# Designing a minibinder against a SpoIIAA-like protein from Flavobacteriaceae

Target sequence: MLTSISDLQVEATYKLDYATVYIYDYFMLSTVNEGVVFDKEKCNEFMSIANTYFKDKSFAYISLRNQSYTVDPTCYFYLRNLTNLKAMAIVSTKEIDFFNFNIENFFYKKNMKIFHDKKSAYIWINRVLKIKNY

Starting binder: MNFLKLLYLTIRALLELGEEEASEMKKNGEDTKDLEELIASAKALLKEYKDKGKINTEKAKKLIYEFMDKLKNN

All structures and outcomes below are computed predictions, and none has been checked by experiment.

## The central face of binder helix 1

Round 1 makes Leu7Phe/Thr10Phe/Ala13Val, at binder residues that touch target Phe99, Ile103 and Phe107, respectively. The predicted outcome is a large loss of binding. Binder Phe10 and Val13 both reach target Pro73, but binder Phe3 leaves target Phe99 and binder Leu6 leaves target Ile103. The added bulk may keep the helix from seating evenly.

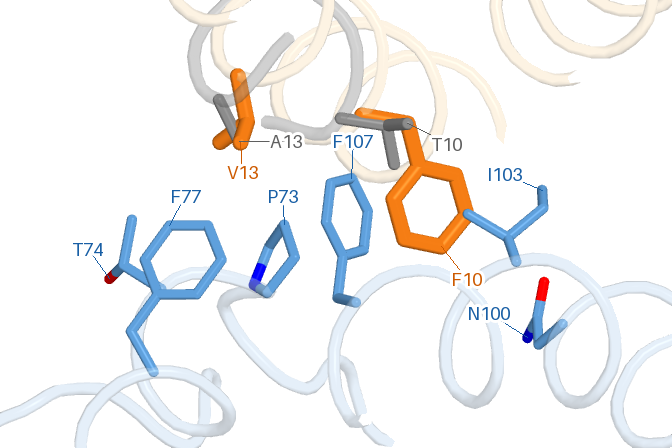
Ala13Val and Thr10Phe, with old side chains in gray, new ones in orange, and target residues including Pro73, Ile103 and Phe107 in blue. Here and below, any dashes link polar atoms that lie close in one sampled model; the text goes by what most predictions agree on, which may be fewer bonds.

Round 2 returns to the starting binder with Leu9Tyr/Ala13Ser. Leu9 lies against target Asp72, and Ala13 against target Phe107. Under these changes, the modelled affinity moves downward. Tyr9 reaches target Val37 and Ser13 hydrogen-bonds to Asp72, while binder Leu6 and Leu7 lose target Thr70 and Phe99. The new contacts apparently do not repay the lost packing.

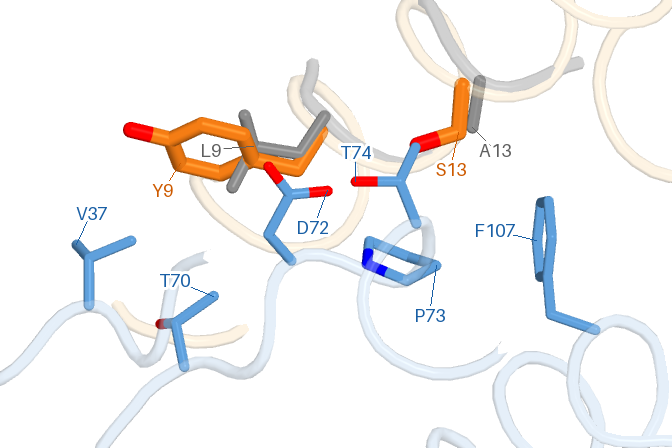
Ala13Ser and Leu9Tyr beside target Val37, Asp72 and Phe107.

Round 3 tries Leu9Met/Leu14Tyr, replacing the leucine on target Asp72 and the one on target Phe106 and Phe107. Relative to the starting binder, this variant is expected to reduce binding sharply. No reliable bound arrangement emerges, so contacts cannot explain the result.

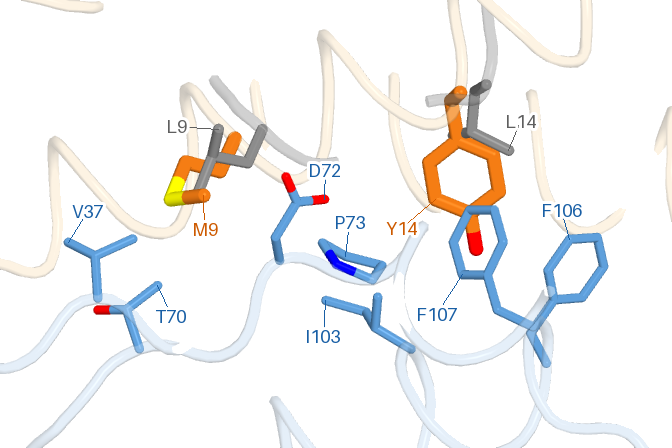
Leu9Met and Leu14Tyr with target Asp72, Phe106 and Phe107.

Round 4 makes Leu14Val/Tyr65Leu. Leu14 spans target Phe106 and Phe107, while Tyr65, on binder helix 3, rests on target Phe99. Afterward, the predicted affinity is lower. Val14 keeps only Phe107, Leu65 has no lasting contact, and the salt bridge from binder Arg12 to target Asp72 is among the other losses. The smaller side chains probably cannot cover this aromatic surface.

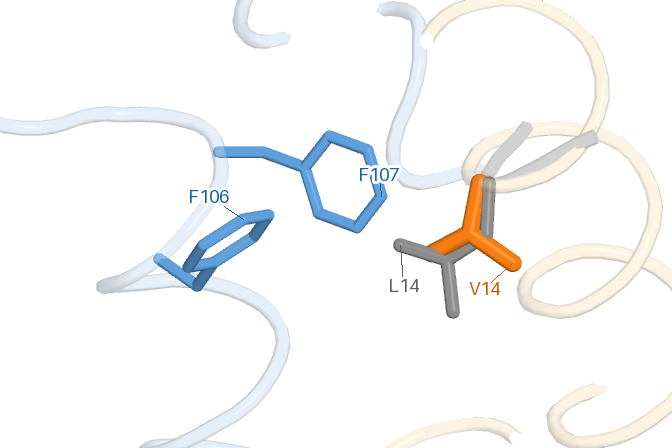
Leu14Val next to target Phe106 and Phe107.

## The ends of helix 1 and the supporting helices

Round 5 applies Lys5Leu/Leu17Glu to the starting binder, where Lys5 touches target Val37 and Leu17 touches target Phe77 and Phe107. The computed outcome is a gain in binding, and this variant becomes the working design. Leu5 only grazes the target, but Glu17 forms salt bridges with target Arg80 and Lys109. Binder Glu16 and Leu71 also pick up target Phe77 and Phe106, respectively. Charge pairing is the likeliest reason, although neither change is tested alone.

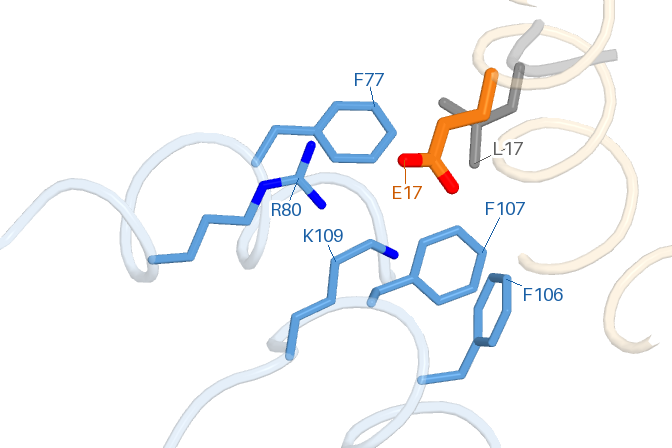
Leu17Glu among target Phe77, Arg80, Phe107 and Lys109.

Round 6 tries Glu36Asp/Phe67Met, in binder helices 2 and 3, where neither residue consistently meets the target. The predicted affinity falls. The replacements make no steady contact either, so the interface offers no explanation.

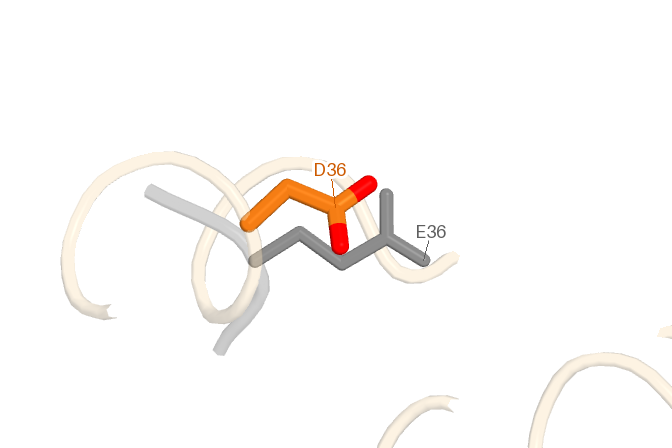
Glu36Asp, with no target residue near enough to draw.

Round 7 makes Phe3Ile/Met68Tyr, at residues lying on target Phe99 and Phe106, respectively. Compared with the working design, the pair greatly reduces modelled binding. Tyr68 stays on Phe106, but Ile3 merely brushes target Ile96. Binder Leu6 and Leu7 lose Phe99, and binder Leu14 loses Phe106. Removing one ring and adding another may shift helix 1 away from these phenylalanines.

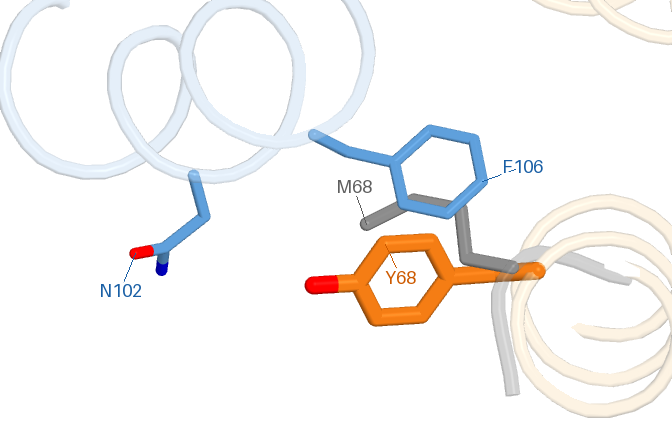
Met68Tyr beside target Asn102 and Phe106.

Round 8 introduces Met1Asn/Met68Ile. Met1 has a glancing contact with target Ser68, and Met68 sits on target Phe106. After these changes, the expected affinity is lower. Asn1 has no stable partner, Ile68 retains Phe106, and binder Lys72 joins it there. The contacts give no clear cause, though flexible methionine may fit the ring better than branched isoleucine.

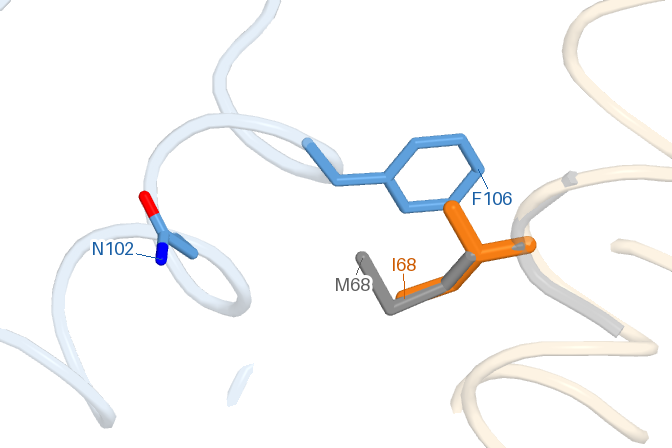
Met68Ile with target Asn102 and Phe106.

Round 9 combines Arg12Val/Ala13Glu/Glu17Lys. Arg12 pairs with target Asp72, Ala13 touches target Phe107, and Glu17 pairs with target Arg80 and Lys109. The result is a large predicted loss of binding, and the binder cannot be placed with confidence. Plausibly, the changes remove the salt bridges, set a lysine against positive charges and push a carboxylate onto a nonpolar patch.

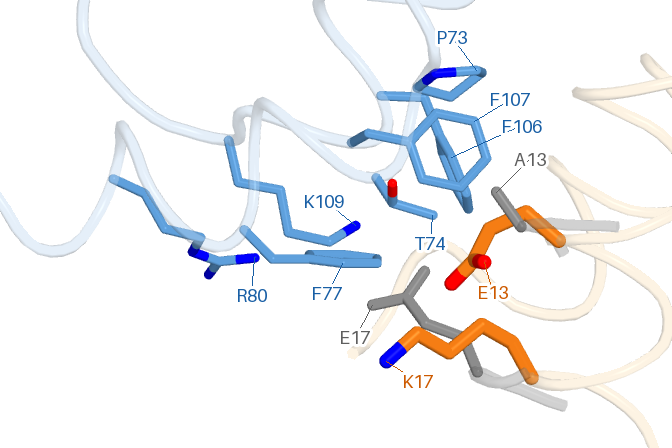
Ala13Glu and Glu17Lys with target Arg80, Phe107 and Lys109.

## The interface rim and the scaffold behind it

Round 10 makes Phe3Tyr/Glu16Ile, at helix 1 residues touching target Phe99 and Phe77, respectively. The computed affinity moves upward, and both changes join the working design. Each new residue keeps the same partner, and binder Lys72 gains target Phe106. Tyrosine preserves the aromatic contact, and isoleucine probably suits a phenyl ring better than glutamate does, but their contributions cannot be separated.

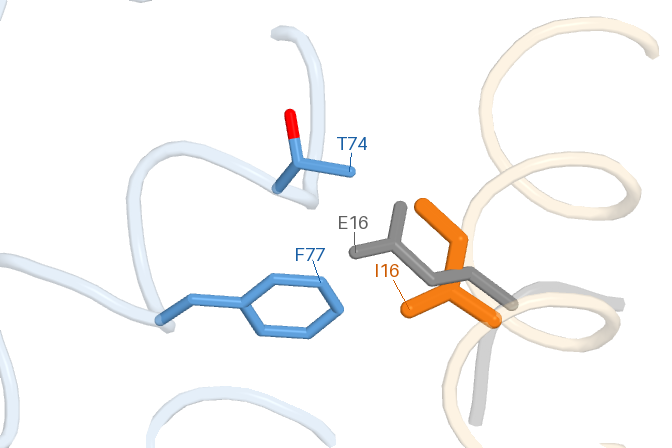
Glu16Ile near target Thr74 and Phe77.

Round 11 tries Ala22Val/Thr32Ser/Lys54Asn, at one helix 1 position and two loop positions, all without steady target contact. The variant is predicted to improve binding and becomes the working design. The new residues also stay off the target, yet binder Leu6 gains contact with target Asn100 and Ile103. An indirect adjustment of the binder's fold may be responsible.

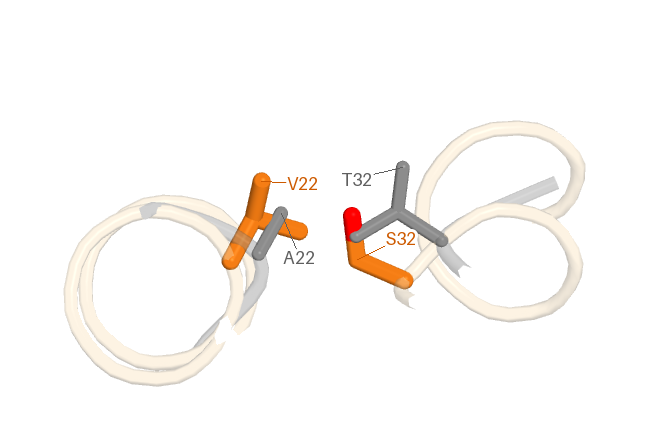
Ala22Val and Thr32Ser, with no target residue within drawing distance.

## Helix 1 along the target's loops

Round 12 makes Tyr3Lys/Leu9Glu, where Tyr3 rests on target Phe99 and Leu9 on target Asp72. Afterward, the modelled affinity is far lower. Lys3 finds no lasting partner, Glu9 brings its negative charge close to Asp72, and binder Leu6 loses target Asn100. Charge repulsion and the missing ring are both likely costs.

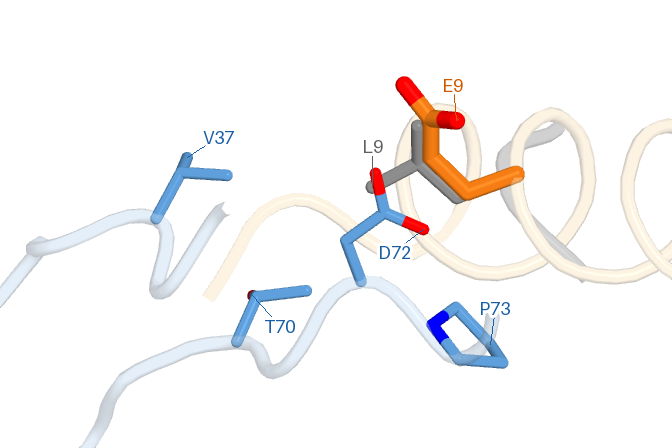
Leu9Glu beside target Val37, Thr70 and Asp72.

Round 13 applies Asn2Lys/Tyr3Ile/Leu6Gly. Asn2 skims target Thr70, Tyr3 meets target Phe99, and Leu6 nestles among target Thr70, Asn100 and Ile103. The predicted outcome is a loss of binding. Lys2 forms a salt bridge with target Glu34, but Ile3 disengages and Gly6 keeps only a faint contact with Thr70. The ion pair seems unable to offset the lost packing, and glycine may also loosen the helix.

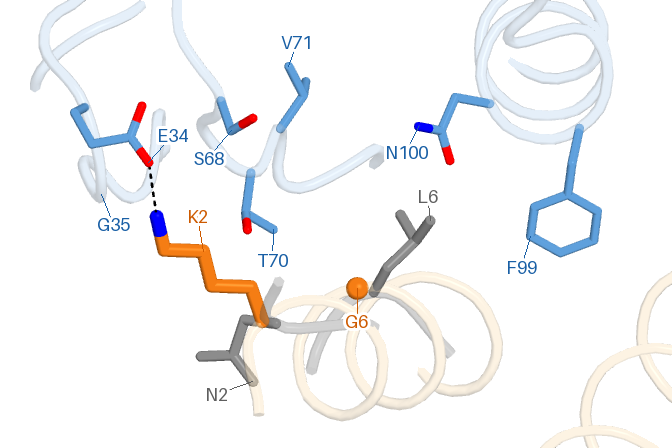
Leu6Gly and Asn2Lys with target Glu34, Thr70 and Asn100.

Round 14 tries Leu9His/Glu17Asp. Leu9 touches target Asp72, while Glu17 now lies along target Phe77 and Phe107 as well as pairing with target Arg80 and Lys109. The expected affinity drops steeply. His9 hydrogen-bonds to Asp72, but Asp17 keeps only Phe77 and Arg80, and the contacts of binder Leu6 and Leu7 are disturbed. Aspartate is probably too short to reach both positive charges, though histidine may share the blame.

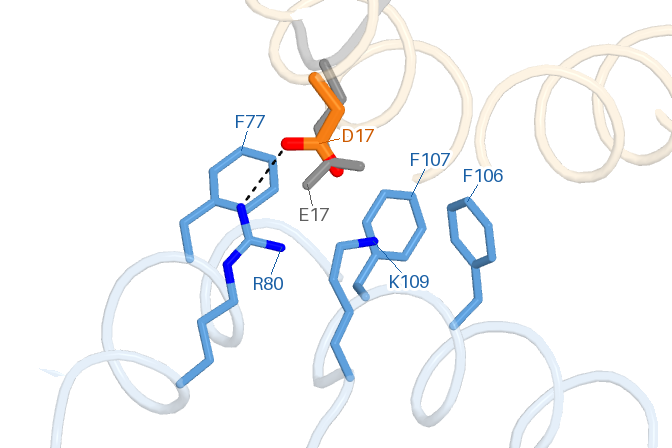
Glu17Asp among target Phe77, Arg80, Phe107 and Lys109.

## Helix 3 and the interface edges

Round 15 makes Tyr65Val/Met68Ile, at residues covering target Phe99 and Phe106, respectively. Against the working design, this reduces predicted binding. Ile68 remains on Phe106, but Val65 loses Phe99, as do binder Tyr3 and Leu7. As with leucine in round 4, the result suggests that the ring at binder position 65 supports the packing around Phe99.

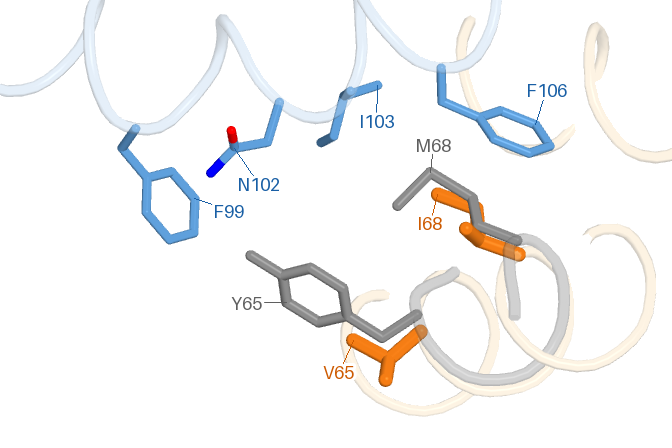
Met68Ile and Tyr65Val facing target Phe99, Ile103 and Phe106.

Round 16 introduces Leu5Ile/Lys72Gln, where Leu5 touches target Val37 and Lys72 touches target Phe106. The computed affinity is about the same, and the changes are not kept. Ile5 lightly contacts target Val37 and Thr70, Gln72 stays on Phe106, and binder Leu6 gains target Phe99. These edge positions appear to tolerate similar side chains.

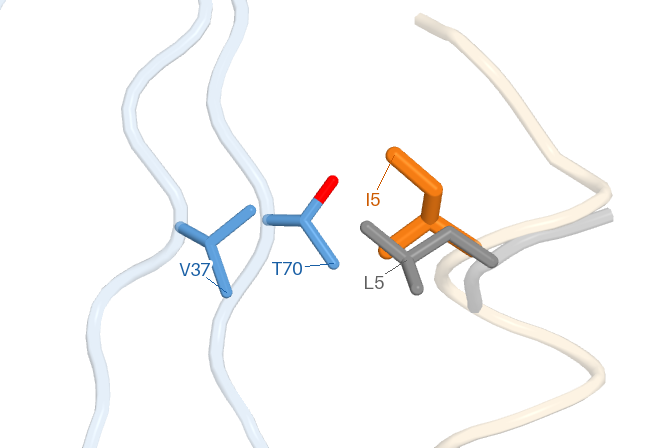
Leu5Ile near target Val37 and Thr70.

## The whole interface

The best design carries Phe3Tyr/Lys5Leu/Glu16Ile/Leu17Glu/Ala22Val/Thr32Ser/Lys54Asn, from rounds 5, 10 and 11. It is predicted to bind far better than the starting binder, and its interface is modelled with confidence.

Final sequence: MNYLLLLYLTIRALLIEGEEEVSEMKKNGEDSKDLEELIASAKALLKEYKDKGNINTEKAKKLIYEFMDKLKNN

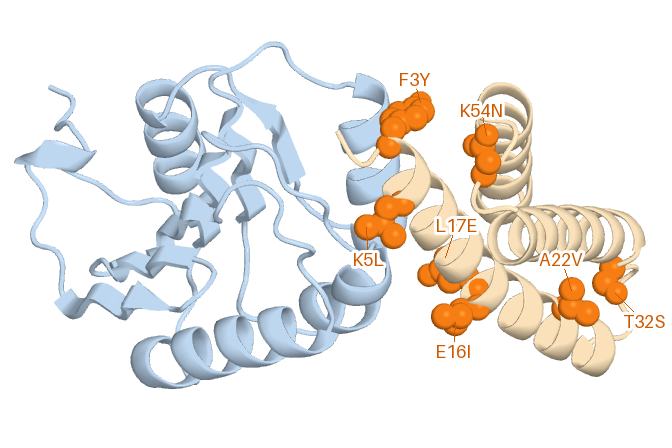
The final complex, with the target in pale blue, the binder in pale orange, and side chains that differ from the start as orange spheres.

Because every round combines changes, preferences at single positions are inferences. The predictions favor broad nonpolar coverage of target Phe77, Phe99, Ile103, Phe106 and Phe107. On the binder, that means aromatic rings at positions 3 and 65, leucines at 6, 7 and 14, isoleucine at 16 and methionine at 68, with small residues at 10 and 13 where the helix lies close.

Around that patch, they favor matched charges: binder Arg12 for target Asp72, with leucine kept nearby at position 9, and binder Glu17, long enough to reach both target Arg80 and Lys109. They disfavor extra bulk at binder positions 10 and 13, a negative charge at 9, a shortened or reversed charge at 17, and new polar contacts gained at the expense of hydrophobic packing.